Q: The target is an XRE family transcriptional regulator from Erwinia.

Target sequence: MKTLLQVYFGKRVALLRKDKHLTQEALAEACDLNRTYLSGLETGKRNPSLSTISKLAKALGIQMKEIFI

Starting antibody Fv, with heavy (H:) and light (L:) chains each numbered sequentially: VH: QVQLVQSGAEVKKPGSSVKVSCKASGGSLISAPVGWVRQAPGQGLEWVGSVVPLLGIANYARKFQGRVTITADKSSNIAYMELTSLRFEDTAVYYCARLVELLSSLSDSDEEEEEEVWGQGTTVTVSS VL: QSALTQPPSASGSPGQSVTISCTGTYNDIGGTNYVSWYQQHAGKVPKLMIFEVSKRPSGVPDRFSGSKSGNTASLTVSGLQAEDEADYYCSSYSRRLGEWVFGGGTKLTVL

Computed backbone of the complex, before any changes:
């Protein structure tokens, strides 16, 4: 079951990834995640840990707060 | 479809506070960030800050840090901007805007619904 | 001063194209796709014309286009019409400042 928070977060990650011209596979590899997990995250099916969020921000070259602007 | 209606004009003395409301109808505030922008007479646009209503996370321009609080009440569908310690240079029209909608697009398509809506503006005059 | 630099004015004749620039740093423009453009007619509320550098909201004519090269974003208005006379503002989220910023604005005059 997706929450609105998970959908919001996933949508932001997908937009930021596309802005960097990264595939899901490339971003997942940069974060030591599998692509299926990242696909689920971007569609709001996953509730990621703080550690996972931190890895995503680093790989995207952003501050974590930019996910929430 | 979504409409933002702001509270009425305010005349305030220096050192006082103002709280401007921004009520959404025809849709929910949850689906997009709410931004606050001001424009002093004869001047350009200036960001004051924003809030992500779902999370209650606010972002403020450094110029207003410590004097502004931006909030949203999800149950009433109203966003607020409160500016304290008012100065003459705070005289401006204050706009709220519901920024690009993110949550309305749950389809498999990569296309996102773009819908930015602005309130009518609230004139705040700081006068002694 | 504004973090984003725009020319204070621009002009063109009906039917021509005009390009308005918006220059910042890598952390203001070059490294981000947060760039937006707003149109404001005198006495009216601002209207979003371009977001994410080059995307147009529904109802904005395709004669308005946006682009970015290096640290400069550009708004191009082609097929210039009298109703395009307005102030135009660029905006971005500046990673350098940690906040949303506007350019100083450009007054577009249709001759």
């Amino acid at each position: 079951m997706k929450t609105l928070l998970q959908v919001y977060f996933g949508k932001r990650v997908a937009l930021l990834r596309k802005d960097k011209h990264l595939t899901q596979e490339a971003l997942a590899e940069a974060c030591d995640l599998n692509r299926t997990y990242l696909s689920g995250l971007e569609t709001g099916k996953r509730n990621p840990s703080l550690s996972t969020i931190s890895k995503l921000a680093k790989a995207l070259g952003i501050q974590m707060k930019e996910i929430f602007i | 479809q979504v409409q933002l209606v702001q509270s009425g004009a305010e005349v305030k003395k220096p050192g006082s506070s103002v709280k401007v409301s921004c009520k959404a109808s025809g849709g929910s505030l949850i689906s997009a960030p709410v931004g606050w922008v001001r424009q002093a007479p004869g001047q350009g646009l200036e960001w004051v800050g924003s809030v992500v209503p779902l999370l209650g996370i606010a972002n403020y321009a450094r110029k207003f840090q410590g004097r502004v609080t931006i909030t949203a009440d999800k149950s009433s569908n109203i966003a607020y901007m409160e500016l304290t310690s008012l100065r003459f240079e705070d005289t401006a029209v204050y706009y709220c805007a519901r920024l690009v909608e993110l949550l309305s697009s749950l389809s498999d398509s990569d296309e996102e619904e773009e819908e930015e809506v602005w309130g009518q503006g609230t004139t705040v005059t700081v006068s002694s | 001063q504004s973090a984003l630099t725009q020319p204070p004015s621009a002009s063109g004749s009906p039917g021509q194209s005009v390009t308005i620039s918006c220059t910042g740093t890598y952390n203001d423009i070059g490294g981000t796709n947060y760039v937006s453009w707003y149109q404001q007619h005198a006495g009216k509320v601002p209207k979003l014309m371009i977001f994410e550098v080059s995307k147009r909201p529904s109802g904005v004519p395709d004669r308005f286009s946006g682009s970015k090269s290096g640290n400069t974003a550009s708004l191009t208005v082609s097929g210039l019409q009298a109703e395009d006379e307005a102030d135009y503002y660029c905006s971005s989220y500046s990673r350098r400042l940690g906040e949303w910023v506007f350019g100083g604005g450009t007054k577009l005059t249709v001759l």

A: All structures and outcomes here come from a prediction model, so real binding may differ.

Q: The first round is H:L103S, in CDR-H3. What does the leucine touch, and what happens?

A: The starting design has no reliable pose, so no contacts can be assigned. The variant is predicted to bind worse, and its placement is just as uncertain.

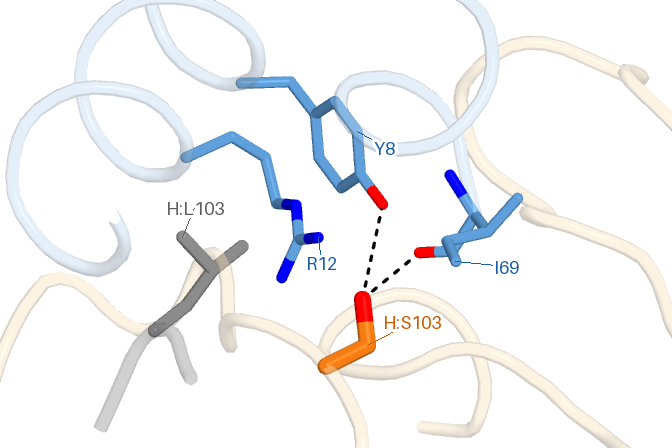
H:L103S near target Y8, R12 and I69, with the old binder overlaid on the new pose (old side chain gray, new orange, target blue). Throughout, dashed lines are the polar contacts of just the one model drawn; some don't hold up in repeat predictions, and the text doesn't count them.

Q: What about H:L103D/L:N33E, adding acids to CDR-H3 and CDR-L1?

A: Neither original residue has a known partner. The pair is expected to reduce affinity, and no dependable pose emerges to show why.

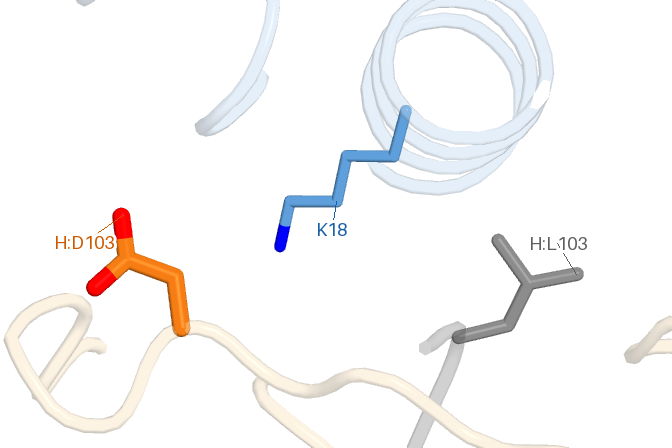
H:L103D near target K18, old binder overlaid.

Q: And L:R95K, which keeps a positive charge in CDR-L3?

A: The arginine's contacts are unknown. Lysine is inferior by the score, with the binding geometry still unresolved.

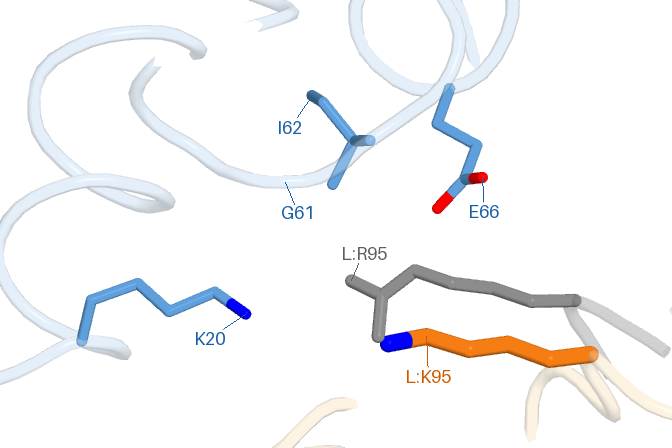
L:R95K near target K20, G61, I62 and E66.

Q: What does H:E113Y do in CDR-H3?

A: The glutamate cannot be placed against the target. Predicted binding is about the same, and the tyrosine finds no consistent partner. The parent sequence stays.

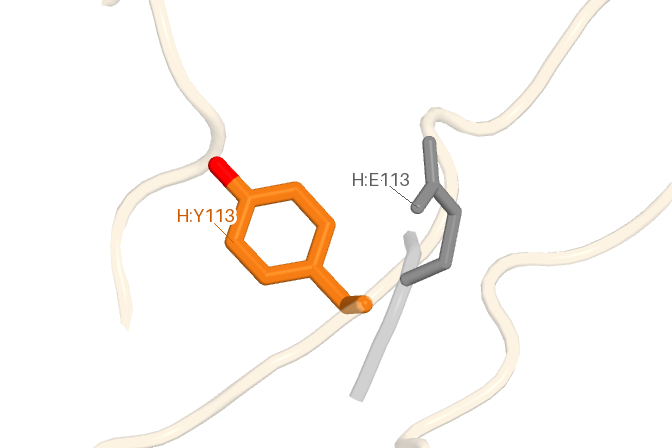
H:E113Y, with no target residue close enough to draw.

Q: How about H:L55E, putting a charge in CDR-H2?

A: The leucine has no assignable contacts. This variant is less likely to bind, by the model, and offers no trustworthy pose to interpret.

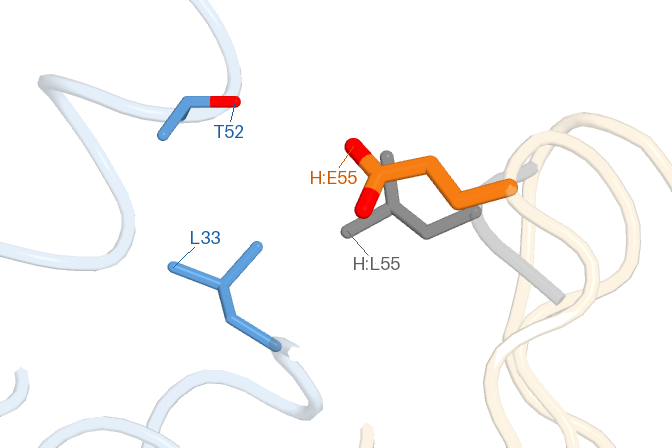
H:L55E near target L33 and T52, old binder overlaid.

Q: Next is H:S105A/L:R95Y, in both CDR3 loops.

A: The partners of both old residues are uncertain. The combination is predicted to bind more weakly. The pose remains unsettled, and the two effects cannot be separated.

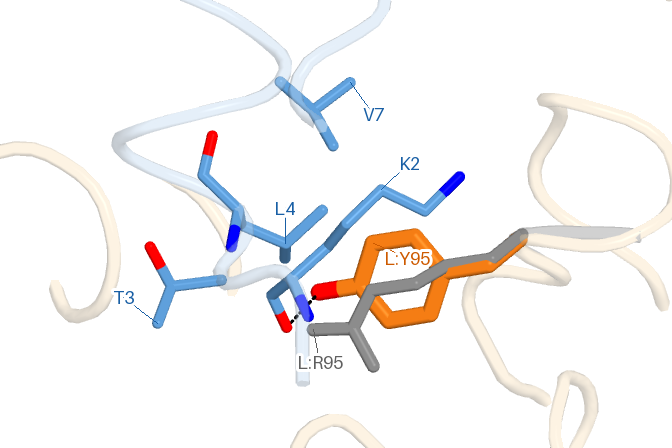
L:R95Y near target K2, T3, L4 and V7, old binder overlaid.

Q: And H:P33H/L:Y34R, in both CDR1 loops?

A: Again, the old residues have no defined contacts. This pair is expected to enhance affinity and becomes the parent sequence. H:H33 hydrogen-bonds to target Y8 and rests against Y8 and I69. L:R34 lies against D19 and hydrogen-bonds to the I69 backbone, though it sits near the like-charged R12. These polar anchors may help fix an orientation, but neither change can be credited alone.

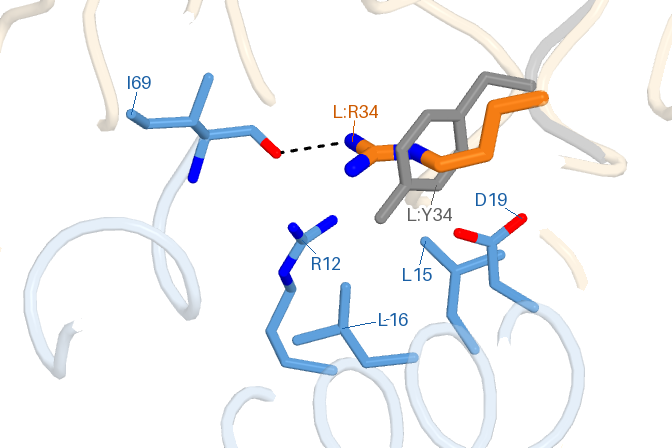
L:Y34R near target R12, L15, L16, D19 and I69, old binder overlaid.

Q: What about H:L99K/H:E112W, both in CDR-H3?

A: Neither old residue touches the target consistently. The variant is predicted to bind far more tightly, and both changes are kept. H:W112 packs against target L15 and K18, while H:K99 has no lasting contact.

The pose shifts too. Framework H:W47 reaches I69, H:L106 meets T43, and H:E101 gains a backbone hydrogen bond with K11. Lost are H:I30 on L4, H:L54 on L5 and the L:T32 bond to D19. Tryptophan plausibly suits the greasy surface of a leucine and a lysine stem, though H:K99 could contribute indirectly.

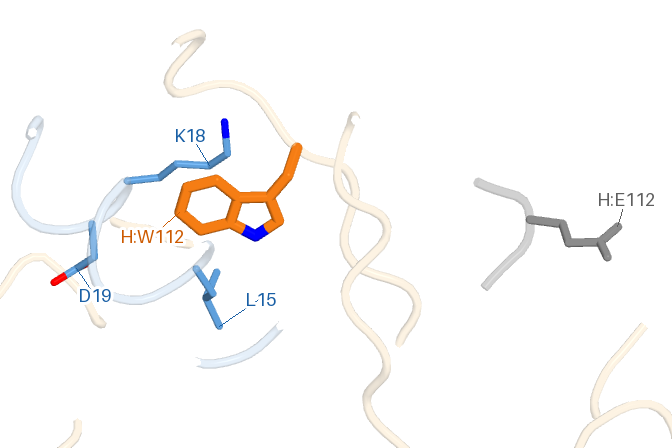
H:E112W near target L15, K18 and D19, old binder overlaid.

Q: What happens with L:R95Y alone on this parent sequence?

A: The arginine packs and forms a salt bridge with target E66, but lies close to the positive K20. Tyrosine is superior by the score and is carried forward. It hydrogen-bonds to D19 and contacts K20 and I62. Elsewhere, H:H33 gains R12, H:V52 gains F68 and H:L54 regains L5, while H:W47 leaves I69 and H:D110 leaves H21.

Relieving repulsion while adding a ring and a hydrogen bond probably outweighs the lost salt bridge. The earlier trial of this change included H:S105A and lacked a settled pose, so the benefit may depend on context.

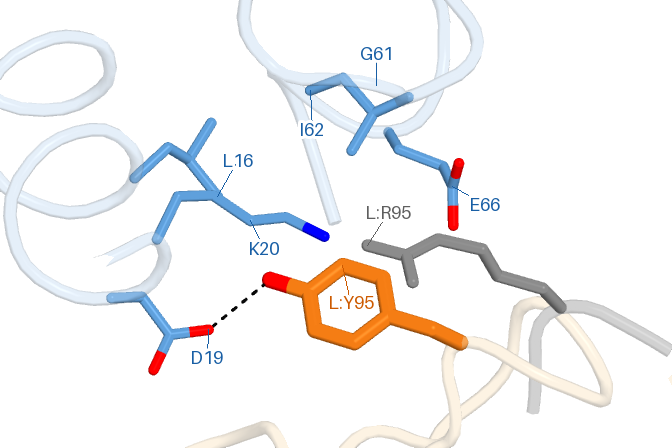
L:R95Y near target L16, D19, K20, G61, I62 and E66.

Q: How does H:E111F/L:N33Y fare?

A: H:E111 has no regular partner, and L:N33 makes a backbone hydrogen bond with target D19. The pair is predicted to bind worse. L:Y33 keeps that bond and adds packing on K18 and H21, L:R34 gains a salt bridge with D19, and H:F111 stays unengaged. However, H:H33 and H:V52 lose F68, and H:L55 loses L5. The gains near D19 may come at the expense of hydrophobic packing.

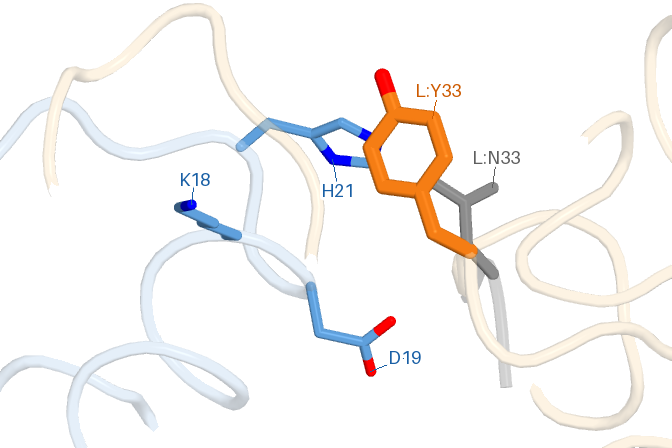
L:N33Y near target K18, D19 and H21.

Q: And H:N59R/H:S105I?

A: H:N59, in CDR-H2, rests on target I69, and H:S105 only grazes K18. Together the changes are expected to reduce affinity sharply. H:R59 keeps I69 and forms a salt bridge with E66, while H:I105 has no stable contact. H:V52 and H:I57 gain I69, and H:D110 gains a backbone bond with K18. But H:H33 loses R12, and both it and H:V52 come off F68. That disruption may be the cost, though either change could cause it.

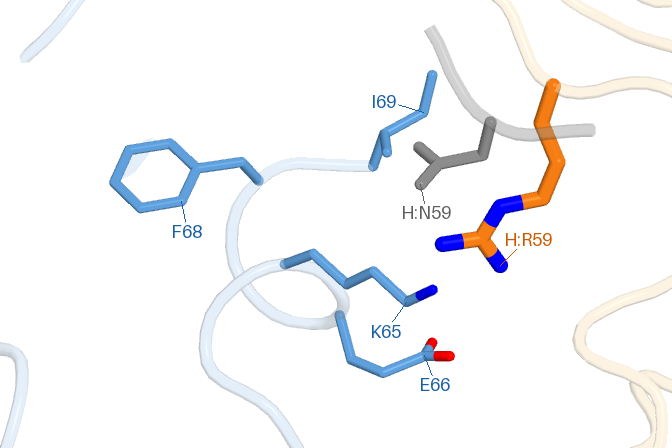
H:N59R near target K65, E66, F68 and I69.

Q: What about H:S105Q by itself?

A: The serine just brushes target K18. Expected affinity is essentially unchanged, so the parent sequence stands. Glutamine makes no persistent contact, suggesting this position offers little direct grip.

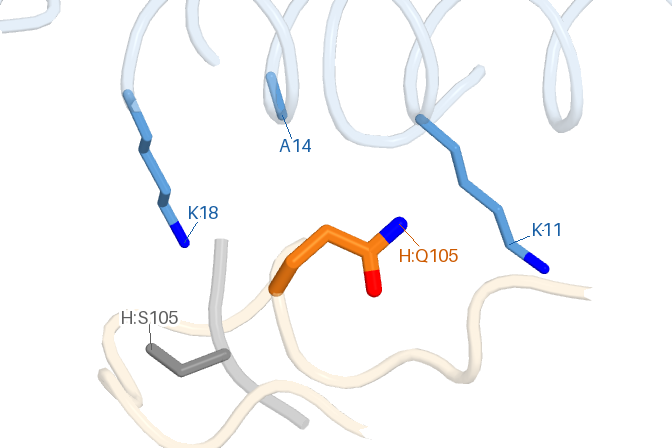
H:S105Q near target K11, A14 and K18.

Q: What does H:L55V do?

A: The leucine packs against target L5, Y8 and F68. With valine the design is more likely to bind, by the model, and it becomes the parent sequence. H:V55 touches only F68, while H:W47 returns to I69. A smaller hydrophobic side chain may let the surrounding surface seat better, although the contacts do not fully explain the gain.

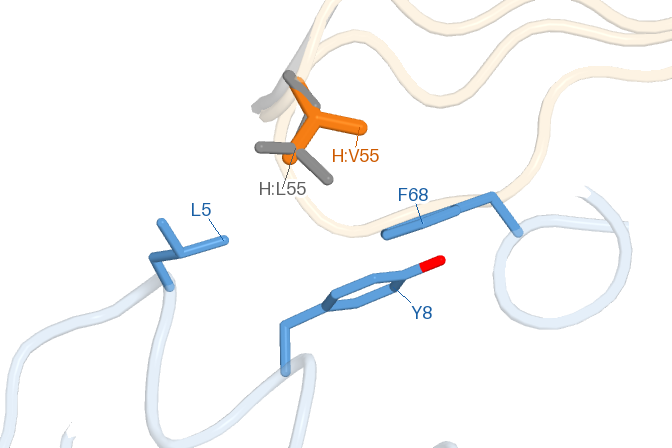
H:L55V near target L5, Y8 and F68.

Q: Next comes H:H33Y/L:Y95R.

A: H:H33 hydrogen-bonds to target Y8 and packs on Y8, R12, F68 and I69. L:Y95 bonds to D19 and contacts K20 and I62. The variant is predicted to bind much more weakly. H:Y33 retains only I69, and L:R95 recovers the E66 salt bridge along with its proximity to K20. L:T32 and L:N33 lose their bonds to D19, an acid that now lies near L:E52, and H:W47 leaves I69. New contacts with K18 and H21 apparently cannot compensate. Both changes may hurt, but only the arginine has been compared separately.

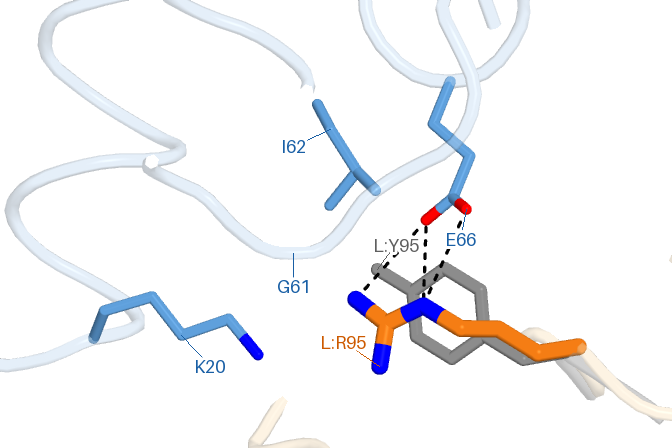
L:Y95R near target K20, G61, I62 and E66, old binder overlaid.

Q: And L:T32Y, in CDR-L1?

A: The threonine hydrogen-bonds to target D19. Its replacement is far inferior by the score. Tyrosine leans on K20 instead, L:Y95 also loses its D19 bond, and L:E52 approaches that acid. L:R34 leaves L15 and H:W47 leaves I69, although H:W112 gains K18 and L:N33 bonds to H21. The ring is probably too bulky to preserve the network around D19.

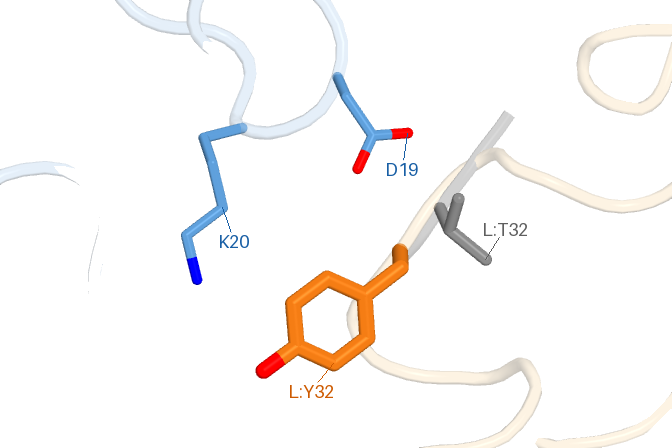
L:T32Y near target D19 and K20.

Q: Which design is best overall?

A: The one carrying H:P33H/H:L55V/H:L99K/H:E112W/L:Y34R/L:R95Y. It is predicted to bind far better than the start, with a confidently modelled interface.

Final sequence: VH: QVQLVQSGAEVKKPGSSVKVSCKASGGSLISAHVGWVRQAPGQGLEWVGSVVPLVGIANYARKFQGRVTITADKSSNIAYMELTSLRFEDTAVYYCARKVELLSSLSDSDEWEEEEVWGQGTTVTVSS VL: QSALTQPPSASGSPGQSVTISCTGTYNDIGGTNRVSWYQQHAGKVPKLMIFEVSKRPSGVPDRFSGSKSGNTASLTVSGLQAEDEADYYCSSYSYRLGEWVFGGGTKLTVL

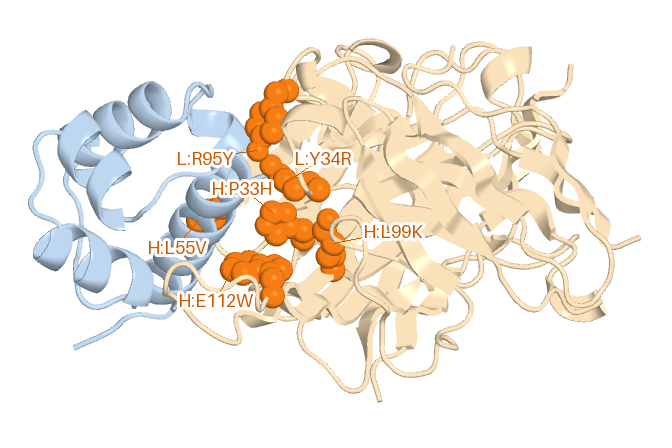
The final complex, target pale blue and binder pale orange, with side chains that differ from the start as orange spheres.

Q: What does this target want from a binder?

A: The predictions favor hydrophobic coverage of target L4, L5, Y8, F68 and I69, supplied by H:W47, H:V52, H:L54, H:V55 and H:I57, with valine preferred to leucine at H:55. H:H33 sits centrally, combining ring packing with a hydrogen bond to Y8. Target L15 takes the large aromatic H:W112, and R12 pairs with the acidic H:E101.

Around target D19, they favor hydrogen-bonding partners: a small polar L:T32, the L:N33 backbone, L:R34 and L:Y95, whose ring also covers K20 and I62. L:Y93 bonds to E66.

They argue against bulk at L:32, positive charge at L:95 beside K20, and giving up F68 packing or D19 hydrogen bonds for a salt bridge to E66.